Redesigning a nanobody against a DUF1540 domain-containing protein

The target, a DUF1540 domain-containing protein from Terrisporobacter: MDTSLRCDATRCIHNNSNYCYAGRISIDGSLADDIDDTYCSTFKEKDYQQFTSSIYGENKLDPTTIQNIKCDAIKCSHNVNKYCTASKIKINSGNASCDMFVEK

The starting nanobody, numbered sequentially along its chain: QVQLQESGGGLVQAGGSLRLSCAASGTTLKRYYVGWYRQAPGKERELVAGIYSRYHTDYADSVKSRFTISRDNAKNTVYLQMNSLKPEDTAVYYCAARGLSYSEEDYWGQGTQVTVSS

Here is the predicted structure of the unmutated complex.
């Protein structure tokens, strides 16, 4: 199992034990020049109604990997054609930002 | 010792504008989801607007296009610009800083009264 993408935004419906199960995520931030202007736009806060028979209805069985990130933070040194070349990524708990953002 | 301080409330005529401010000490607001909430007498507190980053914001449908949330990182302050105010907007307005983890504590301001007269 690829464990190089971690997510501390545990209120997200795709989060289970600090891994993302969305299958694919988008990181916004085309104008970002620091971490706090990046944002995981796939984040969706849990709702108690979603815990019926479909709690993970949109989730995949395997954790999302770094190769499944589309990253619009084009000022990040890890960004190559909107793919992330970092070896490890963490989405933080405060605002769902990418903690690995480093401006070119 | 995180503290949030709201200001900018008051009495305004319908159609008027107010700008609310939420200044923080003891933490850096840009690392949090910051929301403006309101509570009118006899009603439940409701989210009005929230900000994840300078570029990612949410609005309640009832205030969309009239209210704008923004953040000034240098002043560690989040604003709510309220235009075209209606009597229905009358409420106590609170700011809150929340993390997106269940383990993080939420921080709330004391509230500021907004009264919109016809």
């Amino acid at each position: 199992m690829d464990t190089s993408l971690r997510c501390d935004a545990t209120r997200c419906i795709h989060n289970n034990s600090n891994y993302c199960y969305a299958g694919r995520i988008s990181i916004d931030g085309s104008l970002a020049d620091d971490i706090d202007d990046t944002y995981c736009s796939t984040f969706k806060e849990k709702d108690y109604q979603q815990f019926t028979s479909s709690i993970y209805g949109e989730n995949k069985l395997d954790p999302t990997t770094i190769q499944n990130i589309k990253c619009d933070a084009i000022k990040c040194s890890h960004n190559v054609n909107k793919y992330c070349t970092a070896s490890k990524i963490k989405i933080n708990s405060g605002n769902a930002s990418c903690d690995m953002f480093v401006e070119k | 010792q995180v503290q949030l301080q709201e200001s900018g409330g008051g009495l305004v005529q319908a159609g008027g504008s107010l700008r609310l401010s939420c200044a923080a000490s003891g933490t850096t607001l840009k690392r949090y989801y910051v929301g403006w909430y309101r509570q009118a007498p006899g009603k439940e507190r409701e989210l009005v607007a929230g900000i994840y980053s300078r570029y990612h914001t949410d609005y309640a449908d009832s205030v969309k296009s009239r209210f704008t949330i923004s953040r000034d990182n240098a002043k560690n302050t989040v604003y709510l610009q309220m235009n075209s105010l209606k009597p229905e907007d009358t409420a106590v307005y609170y700011c809150a800083a929340r993390g997106l983890s269940y383990s993080e504590e939420d921080y709330w301001g004391q509230g500021t009264q907004v009264t919109v007269s016809s």

All structures and binding outcomes here are computer predictions, not measurements.

1. What happens when the binder takes two replacements, tyrosine 55 to aspartate in CDR2 and tyrosine 102 to leucine in CDR3? Tyr55 rests against the target's Leu31 and Asp37, while Tyr102 lies along its Thr10, Arg11 and Lys46. The pair is predicted to bind much more weakly, and no reliable pose emerges. An aspartate beside target Asp37 could be repelled, but the two effects cannot be separated. The starting design remains the running best.

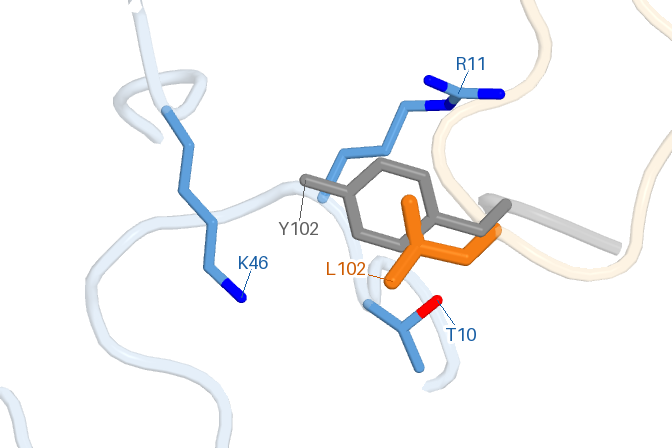
Tyrosine 102 to leucine near target Thr10, Arg11 and Lys46, with the old side chain gray, the new one orange and target residues blue. Here and below, any dashes link polar atoms that lie close in one sampled model; some don't hold up in repeat predictions, and the text doesn't count them.

2. How does CDR2 respond to tyrosine 52 to histidine together with serine 53 to glycine? Tyr52 contacts the target's Tyr39 and Phe43, and Ser53 touches its Asp37. This design is predicted to bind more tightly and becomes the running best. His52 hydrogen-bonds to target Tyr39 and Asn95, Gly53 makes little contact, and binder Arg54 gains a backbone hydrogen bond to target Asp37. Smaller residues may let the loop settle closer, though neither replacement can be credited alone.

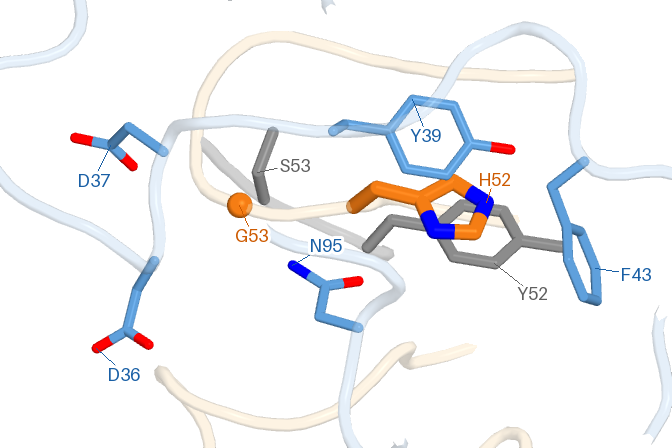
Tyrosine 52 to histidine and serine 53 to glycine, with target Asp36, Asp37, Tyr39, Phe43 and Asn95.

3. What does leucine 100 to valine do in CDR3? Leu100 sits among the target's Ala9, Phe43, Gly94, Asn95 and Ala96, and its backbone bonds to that of Thr10, Arg11 and Ser93. Tighter binding is predicted, so valine is carried forward. Val100 keeps most of the packing and adds a backbone bond to target Gly94, while binder Ser101 pairs with the backbone of target Ser93. The shorter side chain probably lets the main chains approach each other.

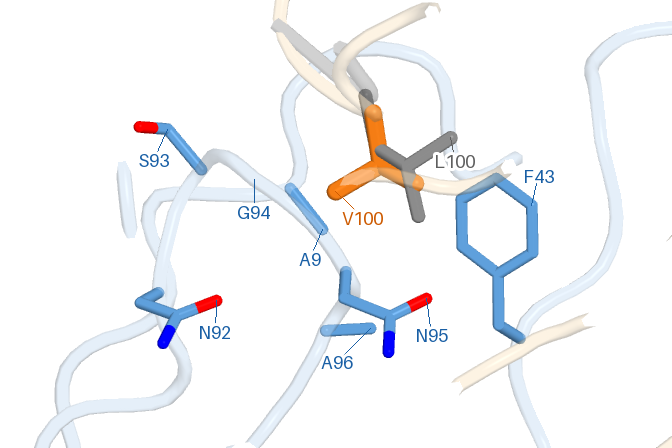
Leucine 100 to valine, with target Ala9, Phe43 and Asn92 through Ala96.

4. What follows from valine 100 to alanine plus tyrosine 102 to arginine? Val100 occupies the site by target Ala9 and Phe43, and Tyr102 leans on target Thr10 and Arg11. The result is predicted to bind more tightly, and both replacements join the running best. Ala100 retains the backbone bonds and still touches target Ala9, Phe43 and Ala96. Arg102 keeps the tyrosine's contacts and adds a hydrogen bond to the backbone of target Thr10. Either that bond or the reduced bulk at 100 could be responsible.

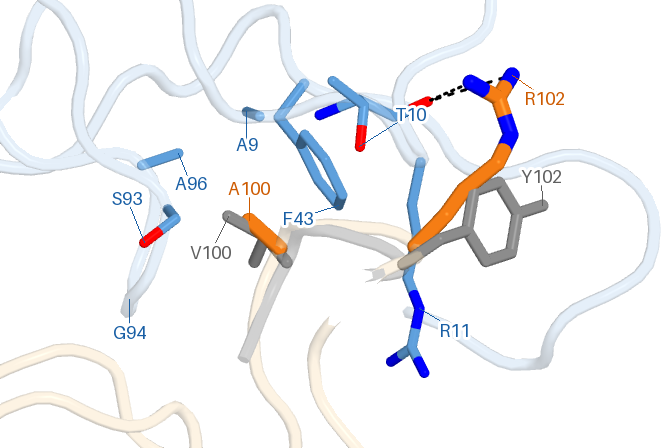
Valine 100 to alanine and tyrosine 102 to arginine, with target Ala9, Thr10, Arg11, Phe43, Ser93, Gly94 and Ala96.

5. What comes of combining histidine 52 to arginine with alanine 100 to leucine? His52 touches target Tyr39 and hydrogen-bonds to Asn95, while Ala100 pairs with the target's backbone, including Gly94. Predicted binding is much weaker, and the running best stands. Arg52 lacks the bond to Asn95, Leu100 lacks the one to Gly94, and binder His56 loses its bond to target Asp28. Crowding at either position is plausible.

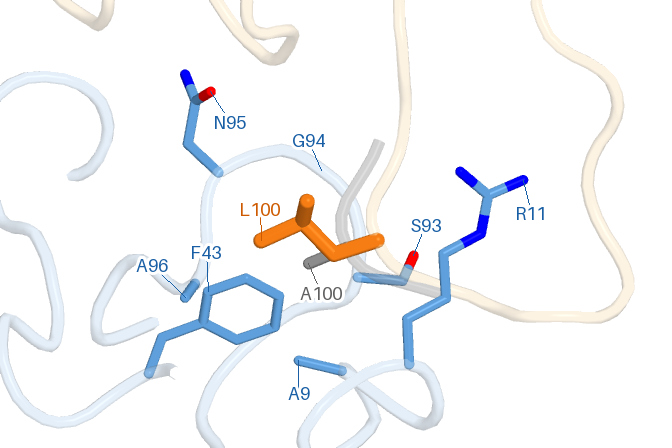
Alanine 100 to leucine, with target Ala9, Arg11, Phe43 and Ser93 through Ala96.

6. How does histidine 52 to proline fare? The histidine lies against target Tyr39 and Asn95, hydrogen-bonding to the latter. The proline design is predicted to bind more weakly and is set aside. Pro52 still touches Tyr39 but holds Asn95 only through a backbone bond. The likely cost is the loss of a polar ring that can both pack and hydrogen-bond.

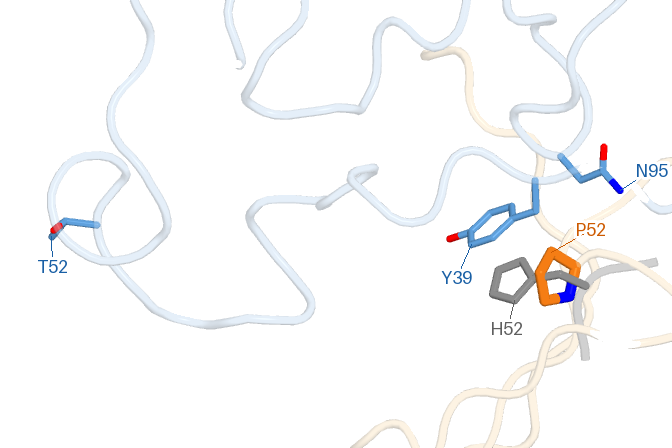
Histidine 52 to proline, with target Tyr39, Thr52 and Asn95.

7. What is the effect of arginine 98 to aspartate alongside alanine 100 to leucine, both in CDR3? Arg98 forms a salt bridge with target Glu45 and touches Tyr48 and the like-charged Arg11, while Ala100 nestles by target Ala9 and Phe43. The design is predicted to bind far more weakly and is dropped. Asp98 hardly reaches the target, and the backbone bonds from binder 100 to target Gly94 and from binder Ser101 to target Ser93 disappear. Removing the like charge does not rescue the pair. The lost salt bridge and leucine's bulk may both contribute.

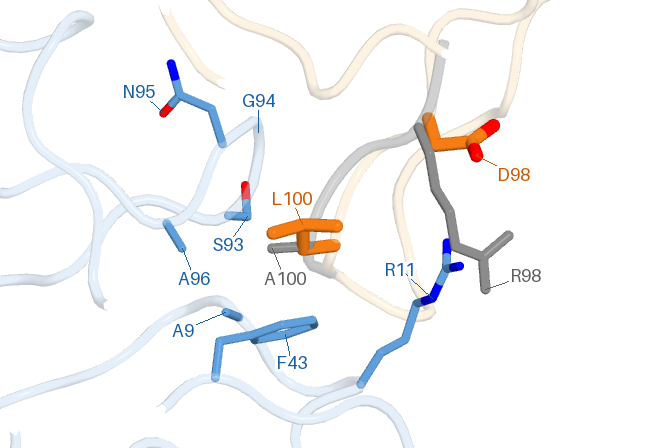
Arginine 98 to aspartate and alanine 100 to leucine, with target Ala9, Arg11, Phe43 and Ser93 through Ala96.

8. What does arginine 54 to tyrosine change in CDR2? Arg54 forms salt bridges with target Asp33 and Asp37, and a backbone hydrogen bond with Asp37. Much weaker binding is predicted, so arginine stays. Tyr54 merely rests on Asp37, and binder Lys30 switches its salt bridge from target Asp36 to Asp37. A neutral ring seems a poor partner for this acidic patch.

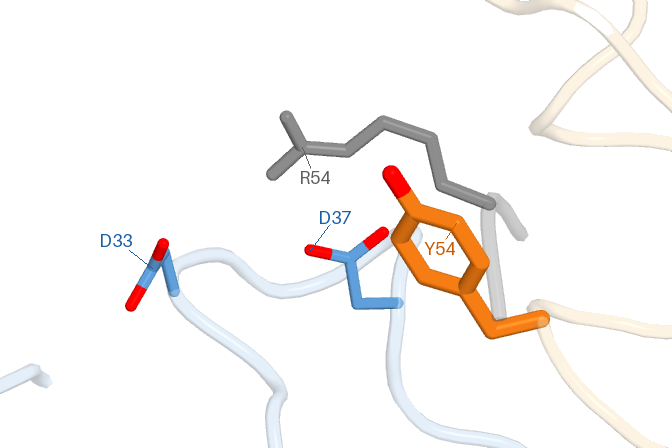
Arginine 54 to tyrosine, with target Asp33 and Asp37.

9. What about aspartate 58 to asparagine, at the end of CDR2? Asp58 touches the target's Phe51. The design is predicted to bind about as tightly as the running best, which is kept. Asn58 has no lasting contact with the target, suggesting that neither the charge nor the contact with Phe51 contributes much.

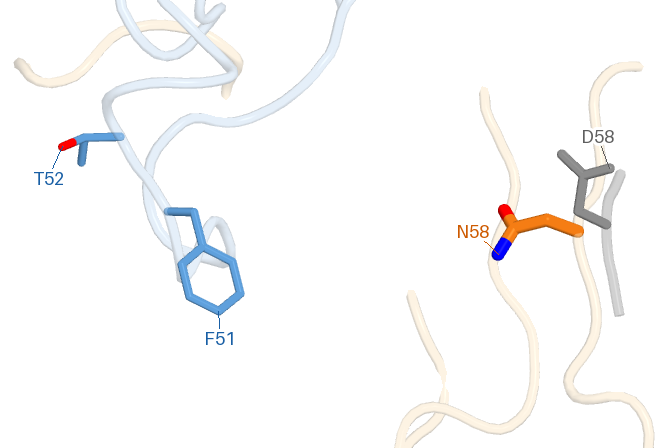
Aspartate 58 to asparagine, with target Phe51 and Thr52.

10. How does arginine 54 to lysine compare? The arginine pairs its positive charge with target Asp33 and Asp37. With lysine, the binder is predicted to bind much more weakly, and the replacement is discarded. Lys54 keeps the salt bridges and the backbone bond, so the contacts do not explain the drop. Arginine's broad, flat guanidinium group may engage the carboxylates in a way that lysine's amine cannot.

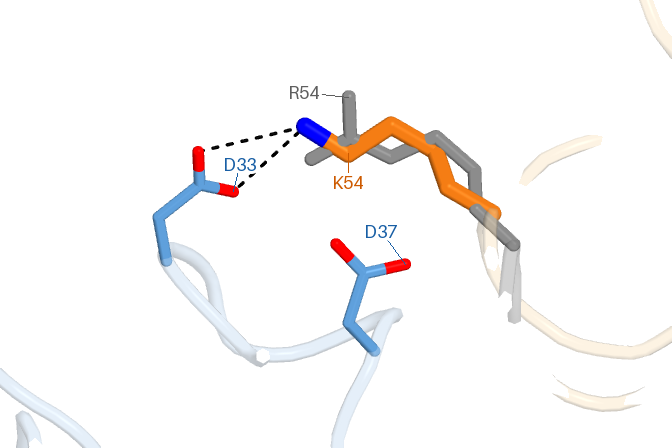
Arginine 54 to lysine, with target Asp33 and Asp37.

11. Where does aspartate 58 to glycine lead? The replacement removes the side chain lying against target Phe51. Predicted binding is essentially unchanged, and so is the running best. Gly58 only grazes Phe51, while binder Tyr33 and Tyr37 pick up contacts with target Gln50 and Gln49, respectively. As with asparagine, the result suggests that position 58 carries little of the interface.

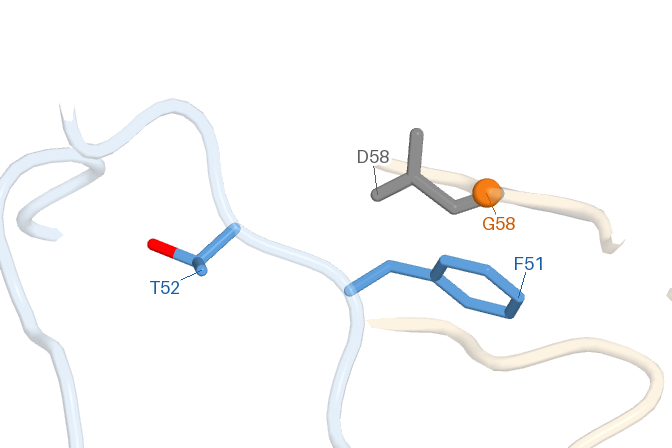
Aspartate 58 to glycine, with target Phe51 and Thr52.

12. How does CDR3 take glycine 99 to aspartate? Gly99 makes a backbone hydrogen bond to target Arg11. This version is predicted to bind more weakly, and glycine is retained. Asp99 keeps that bond and forms no salt bridge, so the contacts leave the loss unexplained. The loop may need glycine's flexibility, or may have no room for a charged side chain here.

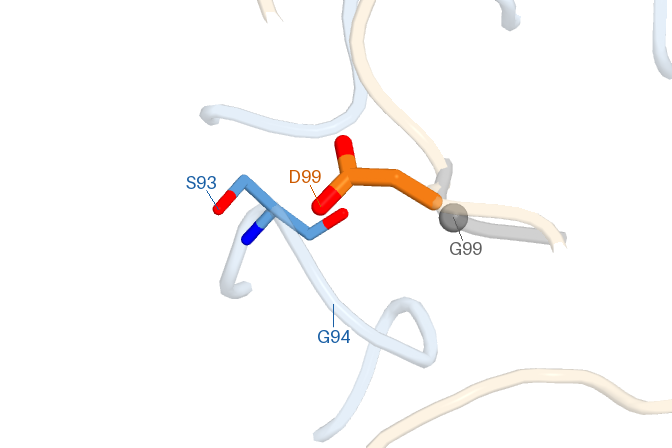
Glycine 99 to aspartate, with target Ser93 and Gly94.

13. What results from histidine 56 to tryptophan in CDR2 with aspartate 106 to phenylalanine in CDR3? His56 hydrogen-bonds to target Asp28 and touches Tyr39, and Asp106 forms a salt bridge with target Arg11. Together they are predicted to bind more weakly, and neither is kept. Trp56 preserves the histidine's contacts, whereas Phe106 has no stable hold on the target. The missing salt bridge is the more evident suspect, although tryptophan's size could also matter.

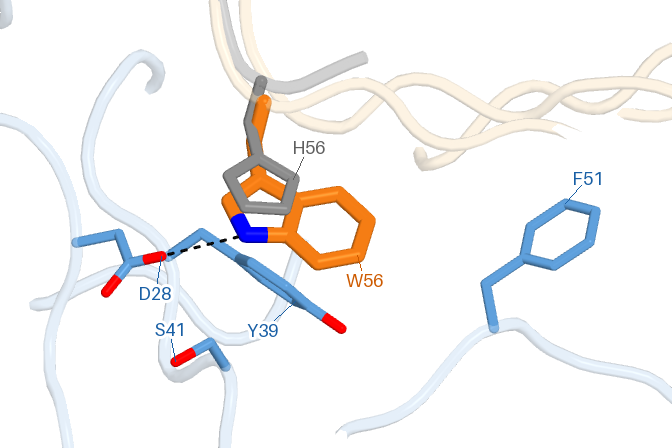
Histidine 56 to tryptophan, with target Asp28, Tyr39, Ser41 and Phe51.

14. What happens with glycine 53 to histidine? Gly53, in CDR2, just brushes the target's Asp36, Asp37 and Asn95. Binding is predicted to be far weaker, so glycine remains. His53 reaches target Tyr39, but binder Arg54 loses its salt bridge to target Asp33, and binder Lys30 trades target Asp36 for Asp37. A ring here probably pushes its neighbors out of place, so sparse contact need not mean spare room.

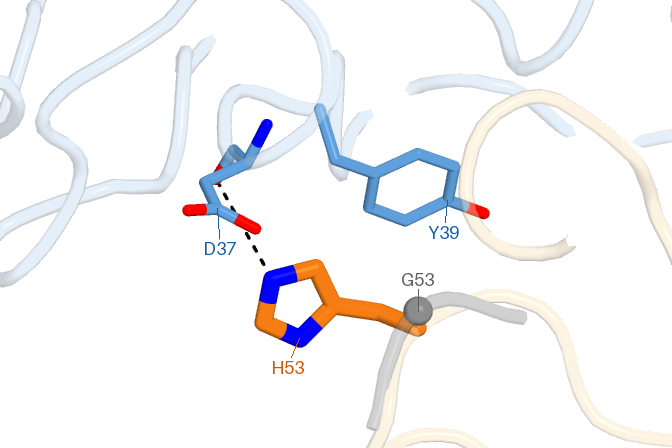
Glycine 53 to histidine, with the old binder laid onto the new pose, near target Asp37 and Tyr39.

15. What does arginine 54 to isoleucine bring? It puts a branched hydrocarbon in place of the side chain that bridges target Asp33 and Asp37. The design is predicted to bind much more weakly and is not kept. Ile54 only touches Asp37, and binder His52 loses its hold on target Asn95. Taken with tyrosine and lysine, this suggests that the site depends on both the charge and the shape of arginine.

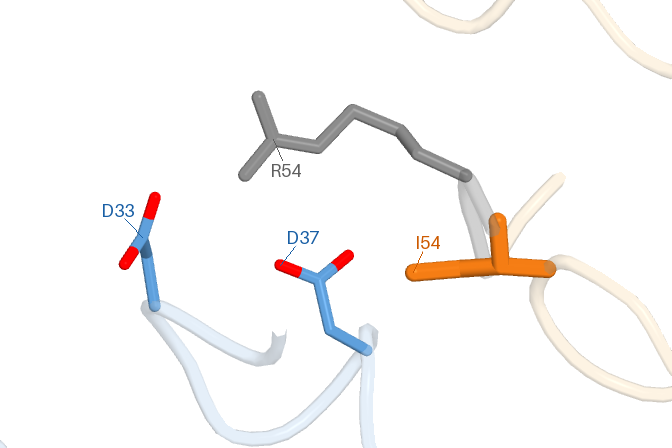
Arginine 54 to isoleucine, with target Asp33 and Asp37.

16. How do arginine 54 to lysine and arginine 102 to tyrosine behave together? Arg54 engages target Asp33 and Asp37, while Arg102 lies on target Thr10 and Arg11 and bonds to the Thr10 backbone. The prediction is for much weaker binding, leaving the running best in place. Lys54 now bridges only to Asp37, and Tyr102 lacks arginine's side-chain bond to Thr10. Lysine alone gave a large predicted loss in round 10, so this says little about position 102.

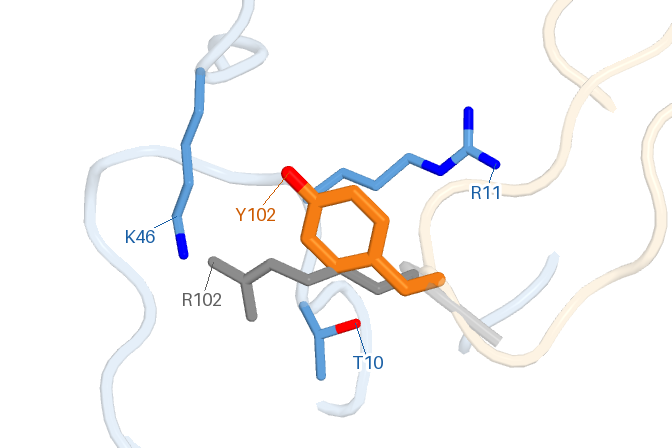
Arginine 102 to tyrosine, with target Thr10, Arg11 and Lys46.

17. What if arginine 102 to tyrosine comes with glutamate 104 to aspartate? Arg102 hydrogen-bonds to target Thr10, and Glu104, also in CDR3, has a backbone bond to target Arg11. This combination is predicted to bind more weakly and is passed over. Asp104 keeps its backbone bond, while Tyr102 again lacks the side-chain bond to Thr10. That points toward a benefit from Arg102, though the shorter acid at 104 may share responsibility.

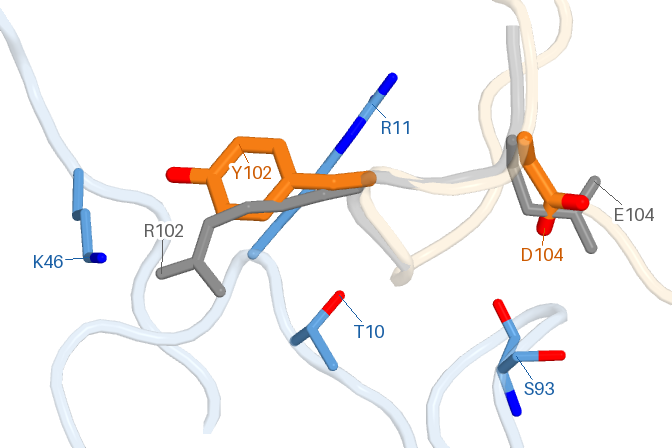
Arginine 102 to tyrosine and glutamate 104 to aspartate, with target Thr10, Arg11, Lys46 and Ser93.

18. What is the outcome of glycine 50 to proline in CDR2 with serine 101 to tyrosine in CDR3? Gly50 scarcely meets target Phe51, while Ser101 hydrogen-bonds to target Thr10 and makes backbone bonds to Arg11 and Ser93. Weaker binding is predicted, and both are left out. Pro50 has no persistent contact, and Tyr101 bonds only through its backbone. Binder Tyr33 gains contacts, but binder Arg102 loosens from target Thr10 and Arg11, and binder His56 loses its bond to target Asp28. Tyrosine's bulk or proline's rigidity may be shifting the loops.

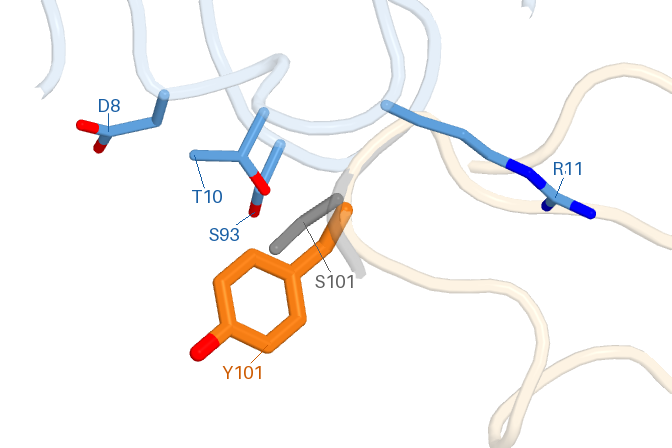
Serine 101 to tyrosine, with target Asp8, Thr10, Arg11 and Ser93.

The best design overall comes from round 4 and differs from the start by His52, Gly53, Ala100 and Arg102. It is predicted to bind much more tightly than the starting nanobody, with moderate confidence in the modelled interface.

Its sequence: QVQLQESGGGLVQAGGSLRLSCAASGTTLKRYYVGWYRQAPGKERELVAGIHGRYHTDYADSVKSRFTISRDNAKNTVYLQMNSLKPEDTAVYYCAARGASRSEEDYWGQGTQVTVSS

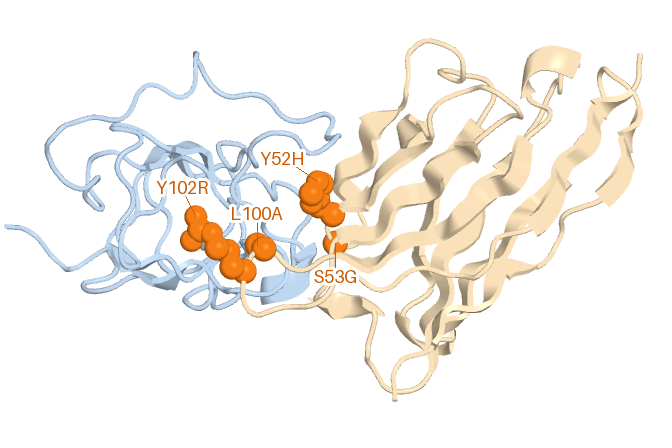
The whole final complex, with the target pale blue, the binder pale orange and the side chains that differ from the start as orange spheres.

For this target, the predictions favor a CDR2 that presents arginine at 54 to the acidic Asp33 and Asp37. Tyrosine, isoleucine and even lysine there each bring a large predicted loss. Beside it, they favor glycine at 53 and histidine at 52, whose polar ring meets target Tyr39 and Asn95.

In CDR3, they favor small residues at 99 to 101, which appear to let the backbone bond closely to target Thr10, Arg11, Ser93 and Gly94. Valine does better than leucine at 100, and the best design pairs alanine there with an arginine at 102 that bonds to target Thr10. Binder Arg98 and Asp106, which form salt bridges with target Glu45 and Arg11, look worth keeping, as do Tyr55 and His56, though each was replaced only in combination.

Position 58 tolerates asparagine or glycine with no predicted gain. The predictions argue against proline at 52, a ring at 53, anything tried other than arginine at 54, aspartate at 99 and leucine's bulk at 100.